Our target was a Fido domain-containing protein from the bacterial candidate phyla. The site lay mostly on helices, where a hydrophobic patch was bordered by acidic and polar side chains, with loops from both ends of the chain close by.

Here is the target's sequence: MSSQTLFLTLEQILTIHTDQIERYGGSHGLRDLGLLESAVYRPGSTFAGEDLYSSIFDKAAALVHSLLLNHPFVDGNKRTAVASMILFLEMNDQNFISAEKEIIEFALWVENKKPSVGKIAQWIKKYSARLKF

We began with this 70-residue minibinder: MAERIERLIKLLEAEADEKQARFALNSGRRFADEAAKNGGTLQEFIDDFGGYMKFVFPPPFVEQIKEALQ

Predicted structure:
Amino acid sequence: MSSQTLFLTLEQILTIHTDQIERYGGSHGLRDLGLLESAVYRPGSTFAGEDLYSSIFDKAAALVHSLLLNHPFVDGNKRTAVASMILFLEMNDQNFISAEKEIIEFALWVENKKPSVGKIAQWIKKYSARLKF
Amino acid sequence: MAERIERLIKLLEAEADEKQARFALNSGRRFADEAAKNGGTLQEFIDDFGGYMKFVFPPPFVEQIKEALQ
Repeated sequence: MSSQTLFLTLEQILTIHTDQIERYGGSHGLRDLGLLESAVYRPGSTFAGEDLYSSIFDKAAALVHSLLLNHPFVDGNKRTAVASMILFLEMNDQNFISAEKEIIEFALWVENKKPSVGKIAQWIKKYSARLKF
Repeated sequence: MAERIERLIKLLEAEADEKQARFALNSGRRFADEAAKNGGTLQEFIDDFGGYMKFVFPPPFVEQIKEALQ
């Protein structure tokens, strides 16, 4: 049971989206609330009482995959998906460090090649380090 | 800076759960390290870090965080 995982809420992802549009430009707007809700709730999904996405990296991958492919906003879907993924990792004791070029290539890879959640999780894990306390 | 961090720790211990507190402190260290590396001012650090905290904490609490770092 992953009761200690901090999941991003709908409101937190909406706040991230607004910030990304205000910082980097583009049009505000939510194209489909249902697609956004689906992406937000996917990382915590269970089957038969067990997590469908067991590790933090599996959960982060499910989040970023769904935000990128569901495309719930009018604009800023890539930026919002990546920012949401990074915030989720950092809230859950992971330090995510990657160069801007690698992050751009990652987002394009997910959208164009549509890799499995498992492959996305492997990529995320490669660029993450557990934080000491 | 140690006094500021101590005030932040006390605020977080009183108002945030353990994971939220760890997130805030780890993020704060990262923002402070970047500011020091780039020659940034204290106020620039507070504003940048506060802007990041807005994704997780309600606005009144973000203002308390920023005040603790003054």

Every structure and effect on binding here is a prediction model's presumably reasonable guess, and nothing was measured. Each mutant was built on, and compared with, the best design so far, which I'll call the template. Substitutions were always in the binder.

The first mutant, Asn26Arg with Phe55Leu, ranked about level with the start. On helix 2, Asn26 had rested against the target's Leu131 and Phe133. Arginine gave up Phe133 but made a salt bridge to target Asp93 and a hydrogen bond to the backbone of Glu90. On helix 3, leucine kept the phenylalanine's contacts with target Ile16 and Asp19, trading Thr15 for Leu87. Gains and losses may have cancelled, and neither substitution was kept.

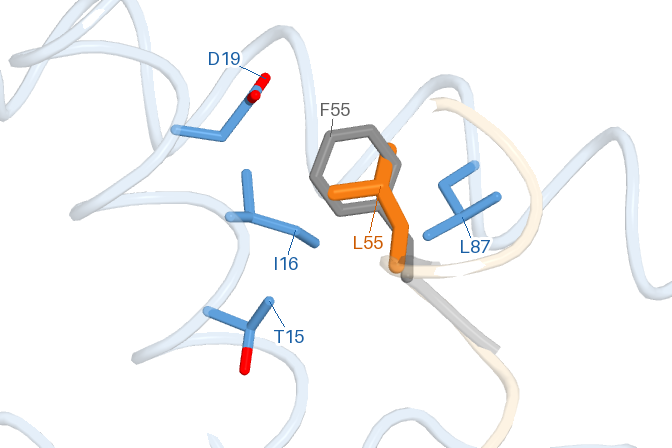
Phe55Leu is shown with target Thr15, Ile16, Asp19 and Leu87, the old side chain in gray, the new in orange and the target's residues in blue. Here and below, any dashes link polar atoms that lie close in one sampled model; some don't hold up in repeat predictions, and the text doesn't count them.

Ala16Leu with Phe55Tyr was strongly favored by the calculation and became the template. Position 16, in a loop, had no lasting contact with the target in either form. Tyr55 lay against target Ile16, Asp19 and Leu87, and added a hydrogen bond to Asp19. A ring tipped with a hydroxyl suits such a border between greasy and charged surface, so I suspect the tyrosine, though neither substitution was tested alone.

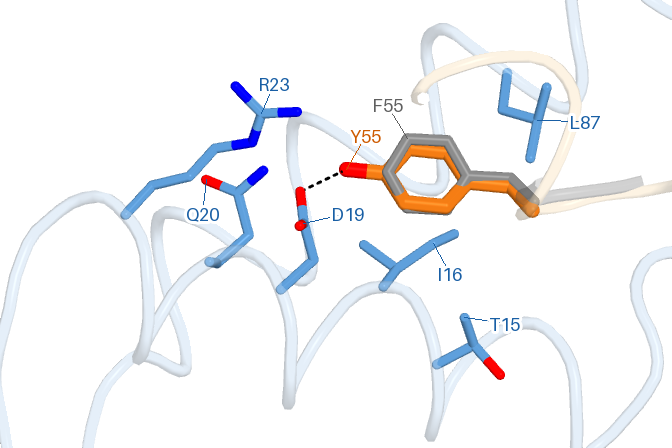
Phe55Tyr is shown among target Ile16, Asp19, Gln20 and Leu87.

Next came Ile9Lys, which ranked better and was carried forward. Neither side chain at this helix 1 position held on to the target, so the contacts offered no explanation.

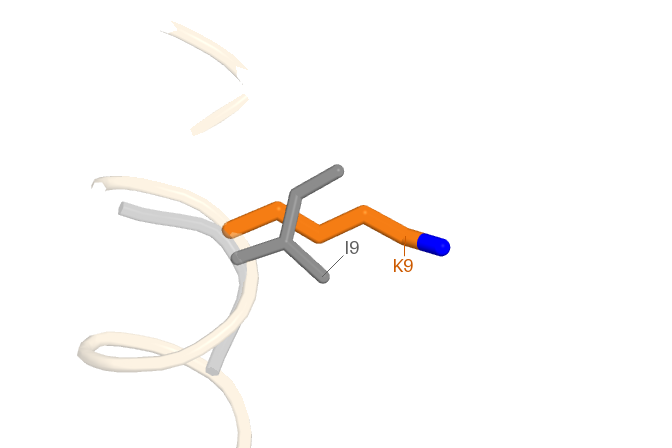
Ile9Lys is shown with no target residue near enough to draw.

Gly51Ala with Met53Leu brought a large predicted loss. Both sat in helix 3, where position 51 only grazed target Arg23 and position 53 had no settled contact, before or after. The interface gave no clear reason, and perhaps the binder's own packing suffered.

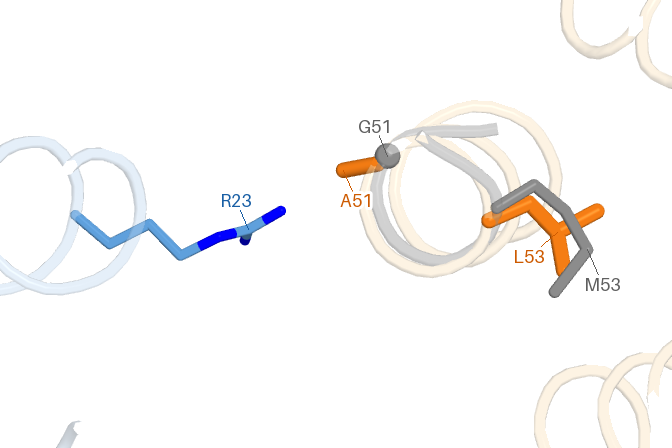
Gly51Ala and Met53Leu are shown near target Arg23.

Back on helix 2, Arg29Phe with Arg30His was far inferior by the score. Position 29 did not engage the target in either form, but Arg30 had made a salt bridge with target Glu90. Histidine, shorter and usually neutral, lost it. That was a plausible cause, although Arg29Phe may have contributed.

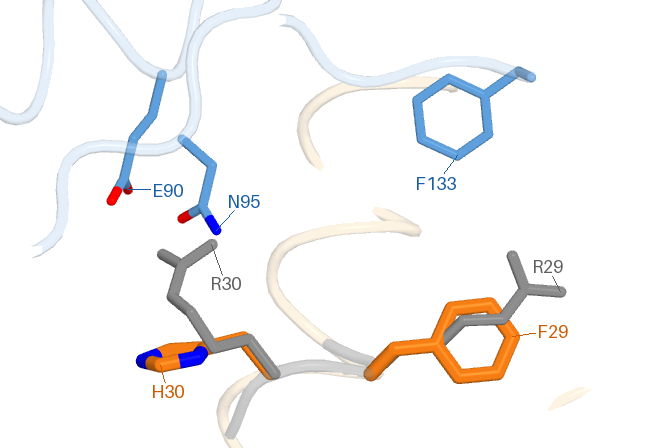
Arg30His and Arg29Phe appear with target Glu90, Asn95 and Phe133.

Phe23Lys, on its own, was predicted to weaken binding greatly. From helix 2, the phenylalanine had nestled against target Leu87, Glu90 and Met91. With lysine, the binder could not be placed reliably at all. Presumably a flexible, charged side chain was a poor replacement for a ring covering hydrophobic surface, even with a glutamate nearby.

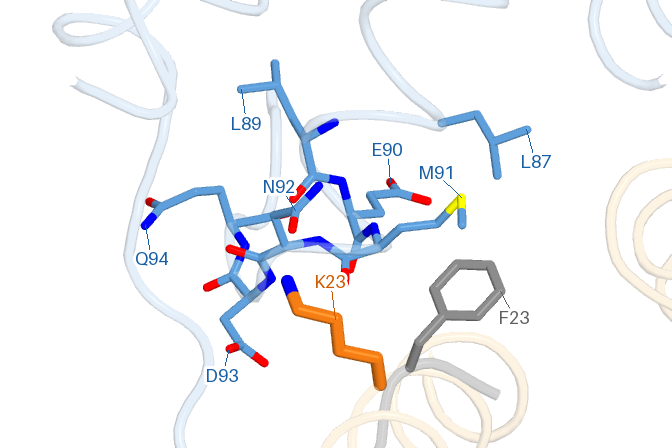
Phe23Lys is laid onto the template's pose, beside target Leu87, Glu90 and Met91.

Tyr52Phe with Tyr55Phe, which simply removed the hydroxyls from two helix 3 rings, ranked far worse. Position 52 still touched target Leu87 but lost its hydrogen bond to Glu90. Position 55 stayed against target Ile16 but lost the hydrogen bonds it made in this template to Asp19 and Gln20. A new contact between the binder's own Gln20 and target Leu6 did not make up the difference. I would infer that at least one hydroxyl mattered.

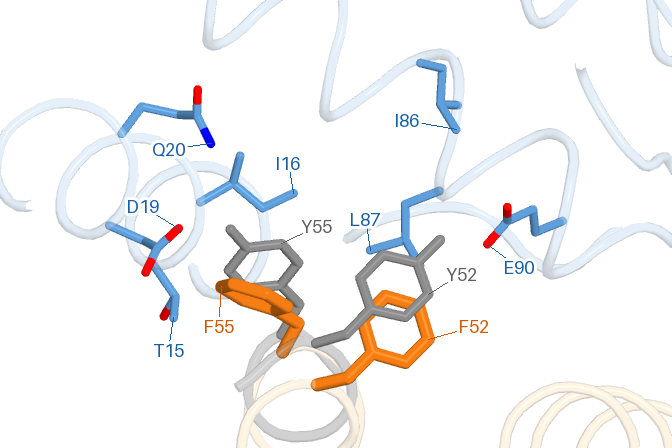
Tyr52Phe and Tyr55Phe are shown with target Ile16, Asp19, Gln20, Leu87 and Glu90.

Arg22Met with Leu25Ile, both on helix 2, was heavily disfavored by the calculation. Arg22 had paired its charge with target Asp93 and leaned on Phe133, whereas the uncharged methionine merely brushed Asp93. Position 25 had no stable partner on the target either way, which made the loss of arginine the likelier cause.

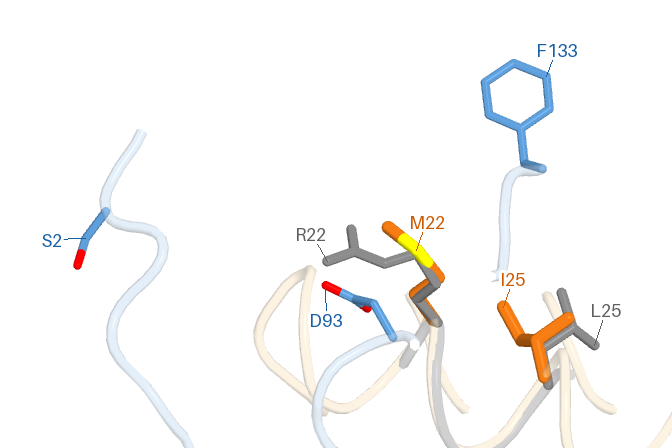
Arg22Met and Leu25Ile appear with target Ser2, Asp93 and Phe133.

For Lys19Glu with Leu25Met, the predicted loss was again large. Lys19, on helix 2, had hydrogen-bonded to target Asn92 and the backbone of Ser3 and Gln4, while lying against Leu6. Glutamate kept only the Leu6 contact, probably because a carboxylate cannot donate hydrogen bonds as lysine does. Met25 made no persistent contact, though its effect could not be separated.

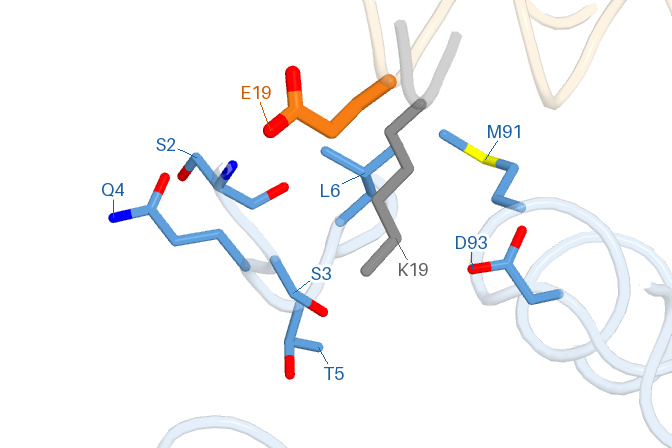
Lys19Glu is shown near target Ser3, Gln4 and Leu6.

Arg30His with Val56Ser ranked much worse than the template. Once more the salt bridge to target Glu90 disappeared. On helix 3, serine hydrogen-bonded to target Gln12, as the backbone of binder Tyr55 now did too, but it gave up valine's packing against target Leu87 and Met91. Both mutants carrying His30 had fared badly, which pointed to the salt bridge without isolating it.

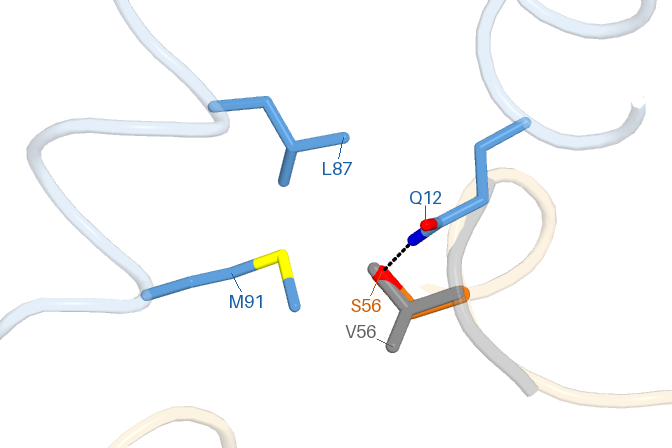
Val56Ser is shown with target Gln12, Leu87 and Met91.

Gly40Lys left the ranking essentially unchanged and was not kept. That fitted a loop position where neither glycine nor lysine had a regular partner on the target.

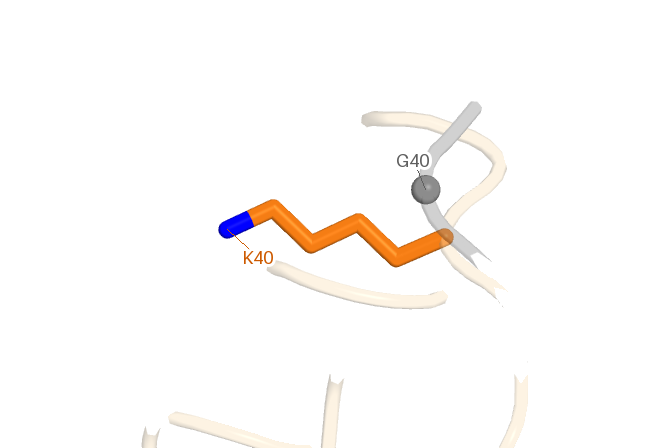
Gly40Lys is shown with no target residue in drawing range.

Lys19Asn with Phe23Leu was predicted to weaken binding sharply. No trustworthy pose emerged, so I can only tell you what was replaced: the lysine that reached the target's N-terminal loop and Asn92, and the ring that covered its Leu87 and Met91. Asparagine is shorter and leucine smaller, and either could have been responsible.

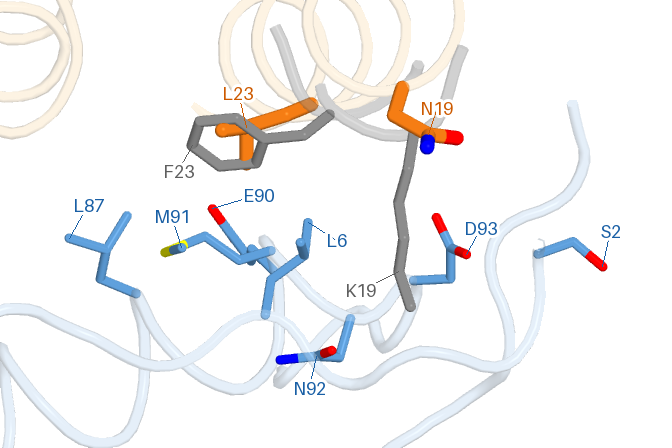
Lys19Asn and Phe23Leu appear with target Leu6, Leu87, Met91 and Asn92.

Asn26Gln with Tyr55Val came out far inferior by the score. Glutamine held on to target Phe133 but let go of Leu131. Valine still touched target Ile16 and Leu87, but its side chain could offer no hydrogen bond to Asp19 or Gln20. This agreed with a role for the tyrosine's hydroxyl, although position 26 had changed as well.

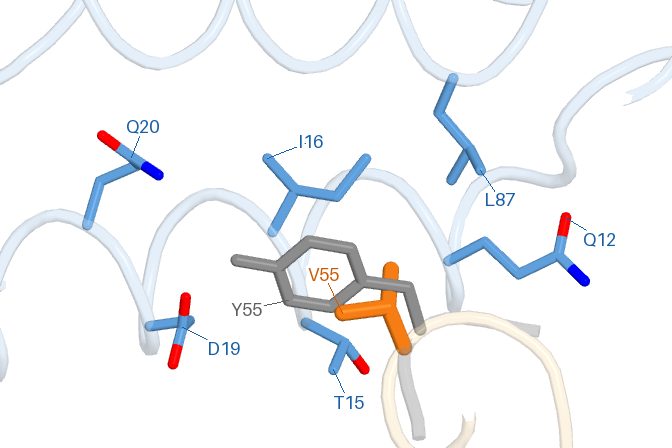
Tyr55Val is shown among target Ile16, Asp19, Gln20 and Leu87.

Phe23Ile with Lys54Arg was strongly disfavored by the calculation, and the binder's placement became uncertain. In the template, Lys54 on helix 3 had formed a salt bridge with target Asp19, which arginine could in principle preserve. Suspicion therefore fell on position 23, since every mutant lacking that ring over target Leu87 and Met91 had failed to find a reliable pose.

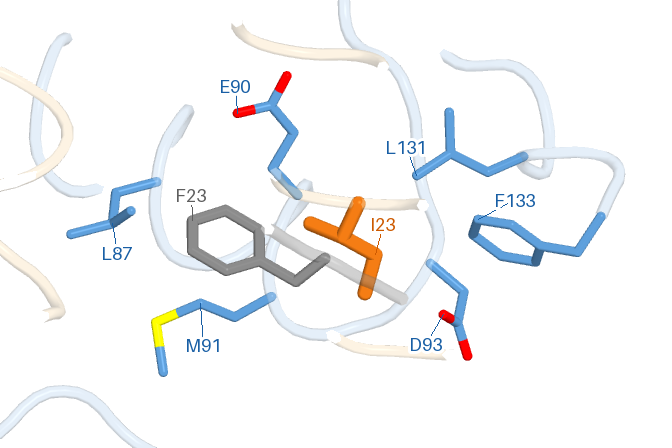
Phe23Ile is shown beside target Leu87, Glu90 and Met91.

Gly40Lys with Val56Ala gave a predicted gain and became the template. Lys40 again stayed out of the interface, and since it had been neutral alone, the alanine probably made the difference. Ala56 kept the backbone hydrogen bond to target Gln12 but lost valine's contacts with Leu87 and Met91, and binder Tyr55 also came away from target Leu87. Lost contacts hardly explain a gain, though alanine does favor a helix more than valine or serine does. The result also suggested that lost valine packing was not what had hurt the serine mutant.

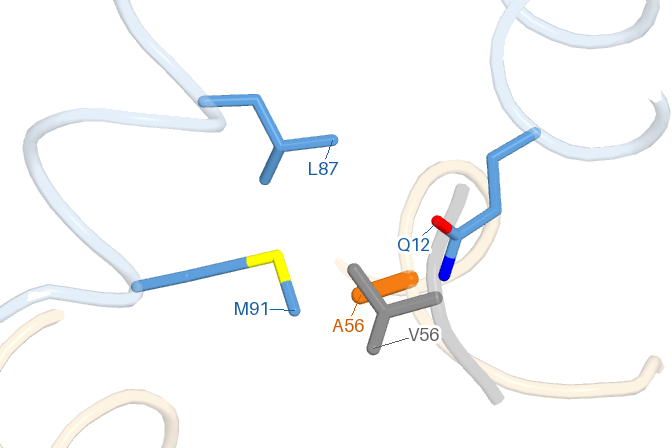
Val56Ala is shown with target Gln12, Leu87 and Met91.

Asn26Val with Lys54Gln ranked worse, and the binder adopted a different pose. Position 26 moved from target Leu131 to Leu87, Glu90 and Met91, the patch that binder Phe23 occupied in the template. Gln54 lost the salt bridge to target Asp19, while also removing a positive charge from beside target Arg23. Either the shift or the missing bridge may have outweighed that relief.

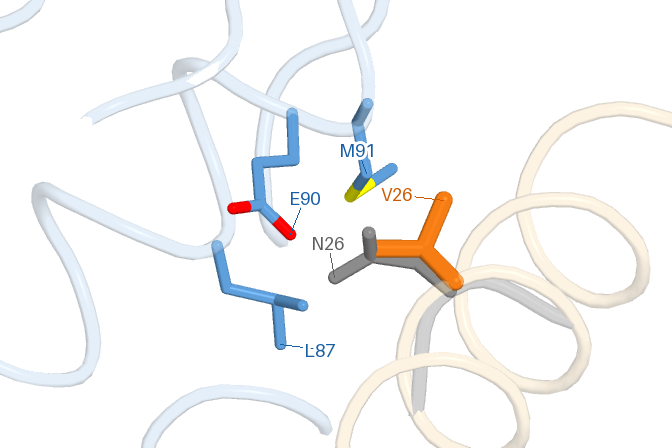
Asn26Val is shown with target Leu87, Glu90 and Met91, the old binder laid onto the new pose.

The best design overall thus carried Ile9Lys, Ala16Leu, Gly40Lys, Phe55Tyr and Val56Ala. It ranked far better than the start, and its interface was predicted with confidence.

Here is its sequence: MAERIERLKKLLEAELDEKQARFALNSGRRFADEAAKNGKTLQEFIDDFGGYMKYAFPPPFVEQIKEALQ

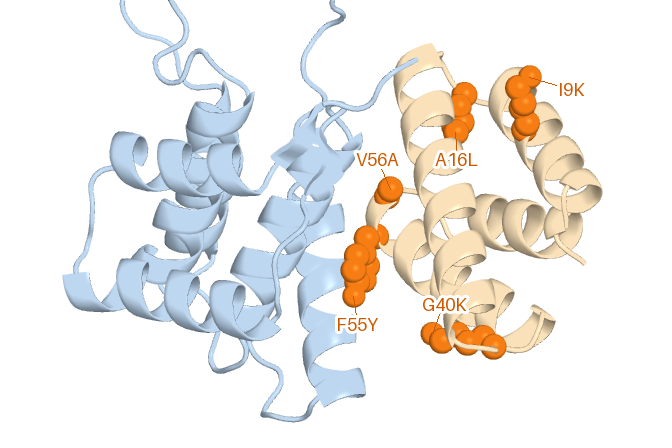
The whole final complex is shown with the target in pale blue, the binder in pale orange and the side chains that differ from the start as orange spheres.

So what did this target want from a binder? On helix 2, the predictions favored phenylalanine at 23 over target Leu87 and Met91, surrounded by long, positive side chains: Lys19 for the target's N-terminal backbone and Asn92, Arg22 for its Asp93, and Arg30 for its Glu90. On helix 3, they favored tyrosines at 52 and 55, the former hydrogen-bonding to target Glu90 and the latter to Asp19 and Gln20. Beside these sat Lys54, paired with target Asp19, and a small alanine at 56, whose backbone met target Gln12.

Much of this evidence came from paired substitutions, so the case for Phe23 was the most direct. The calculations argued against replacing that ring, stripping both tyrosines of their hydroxyls, or neutralizing or reversing the positive charges that faced the target.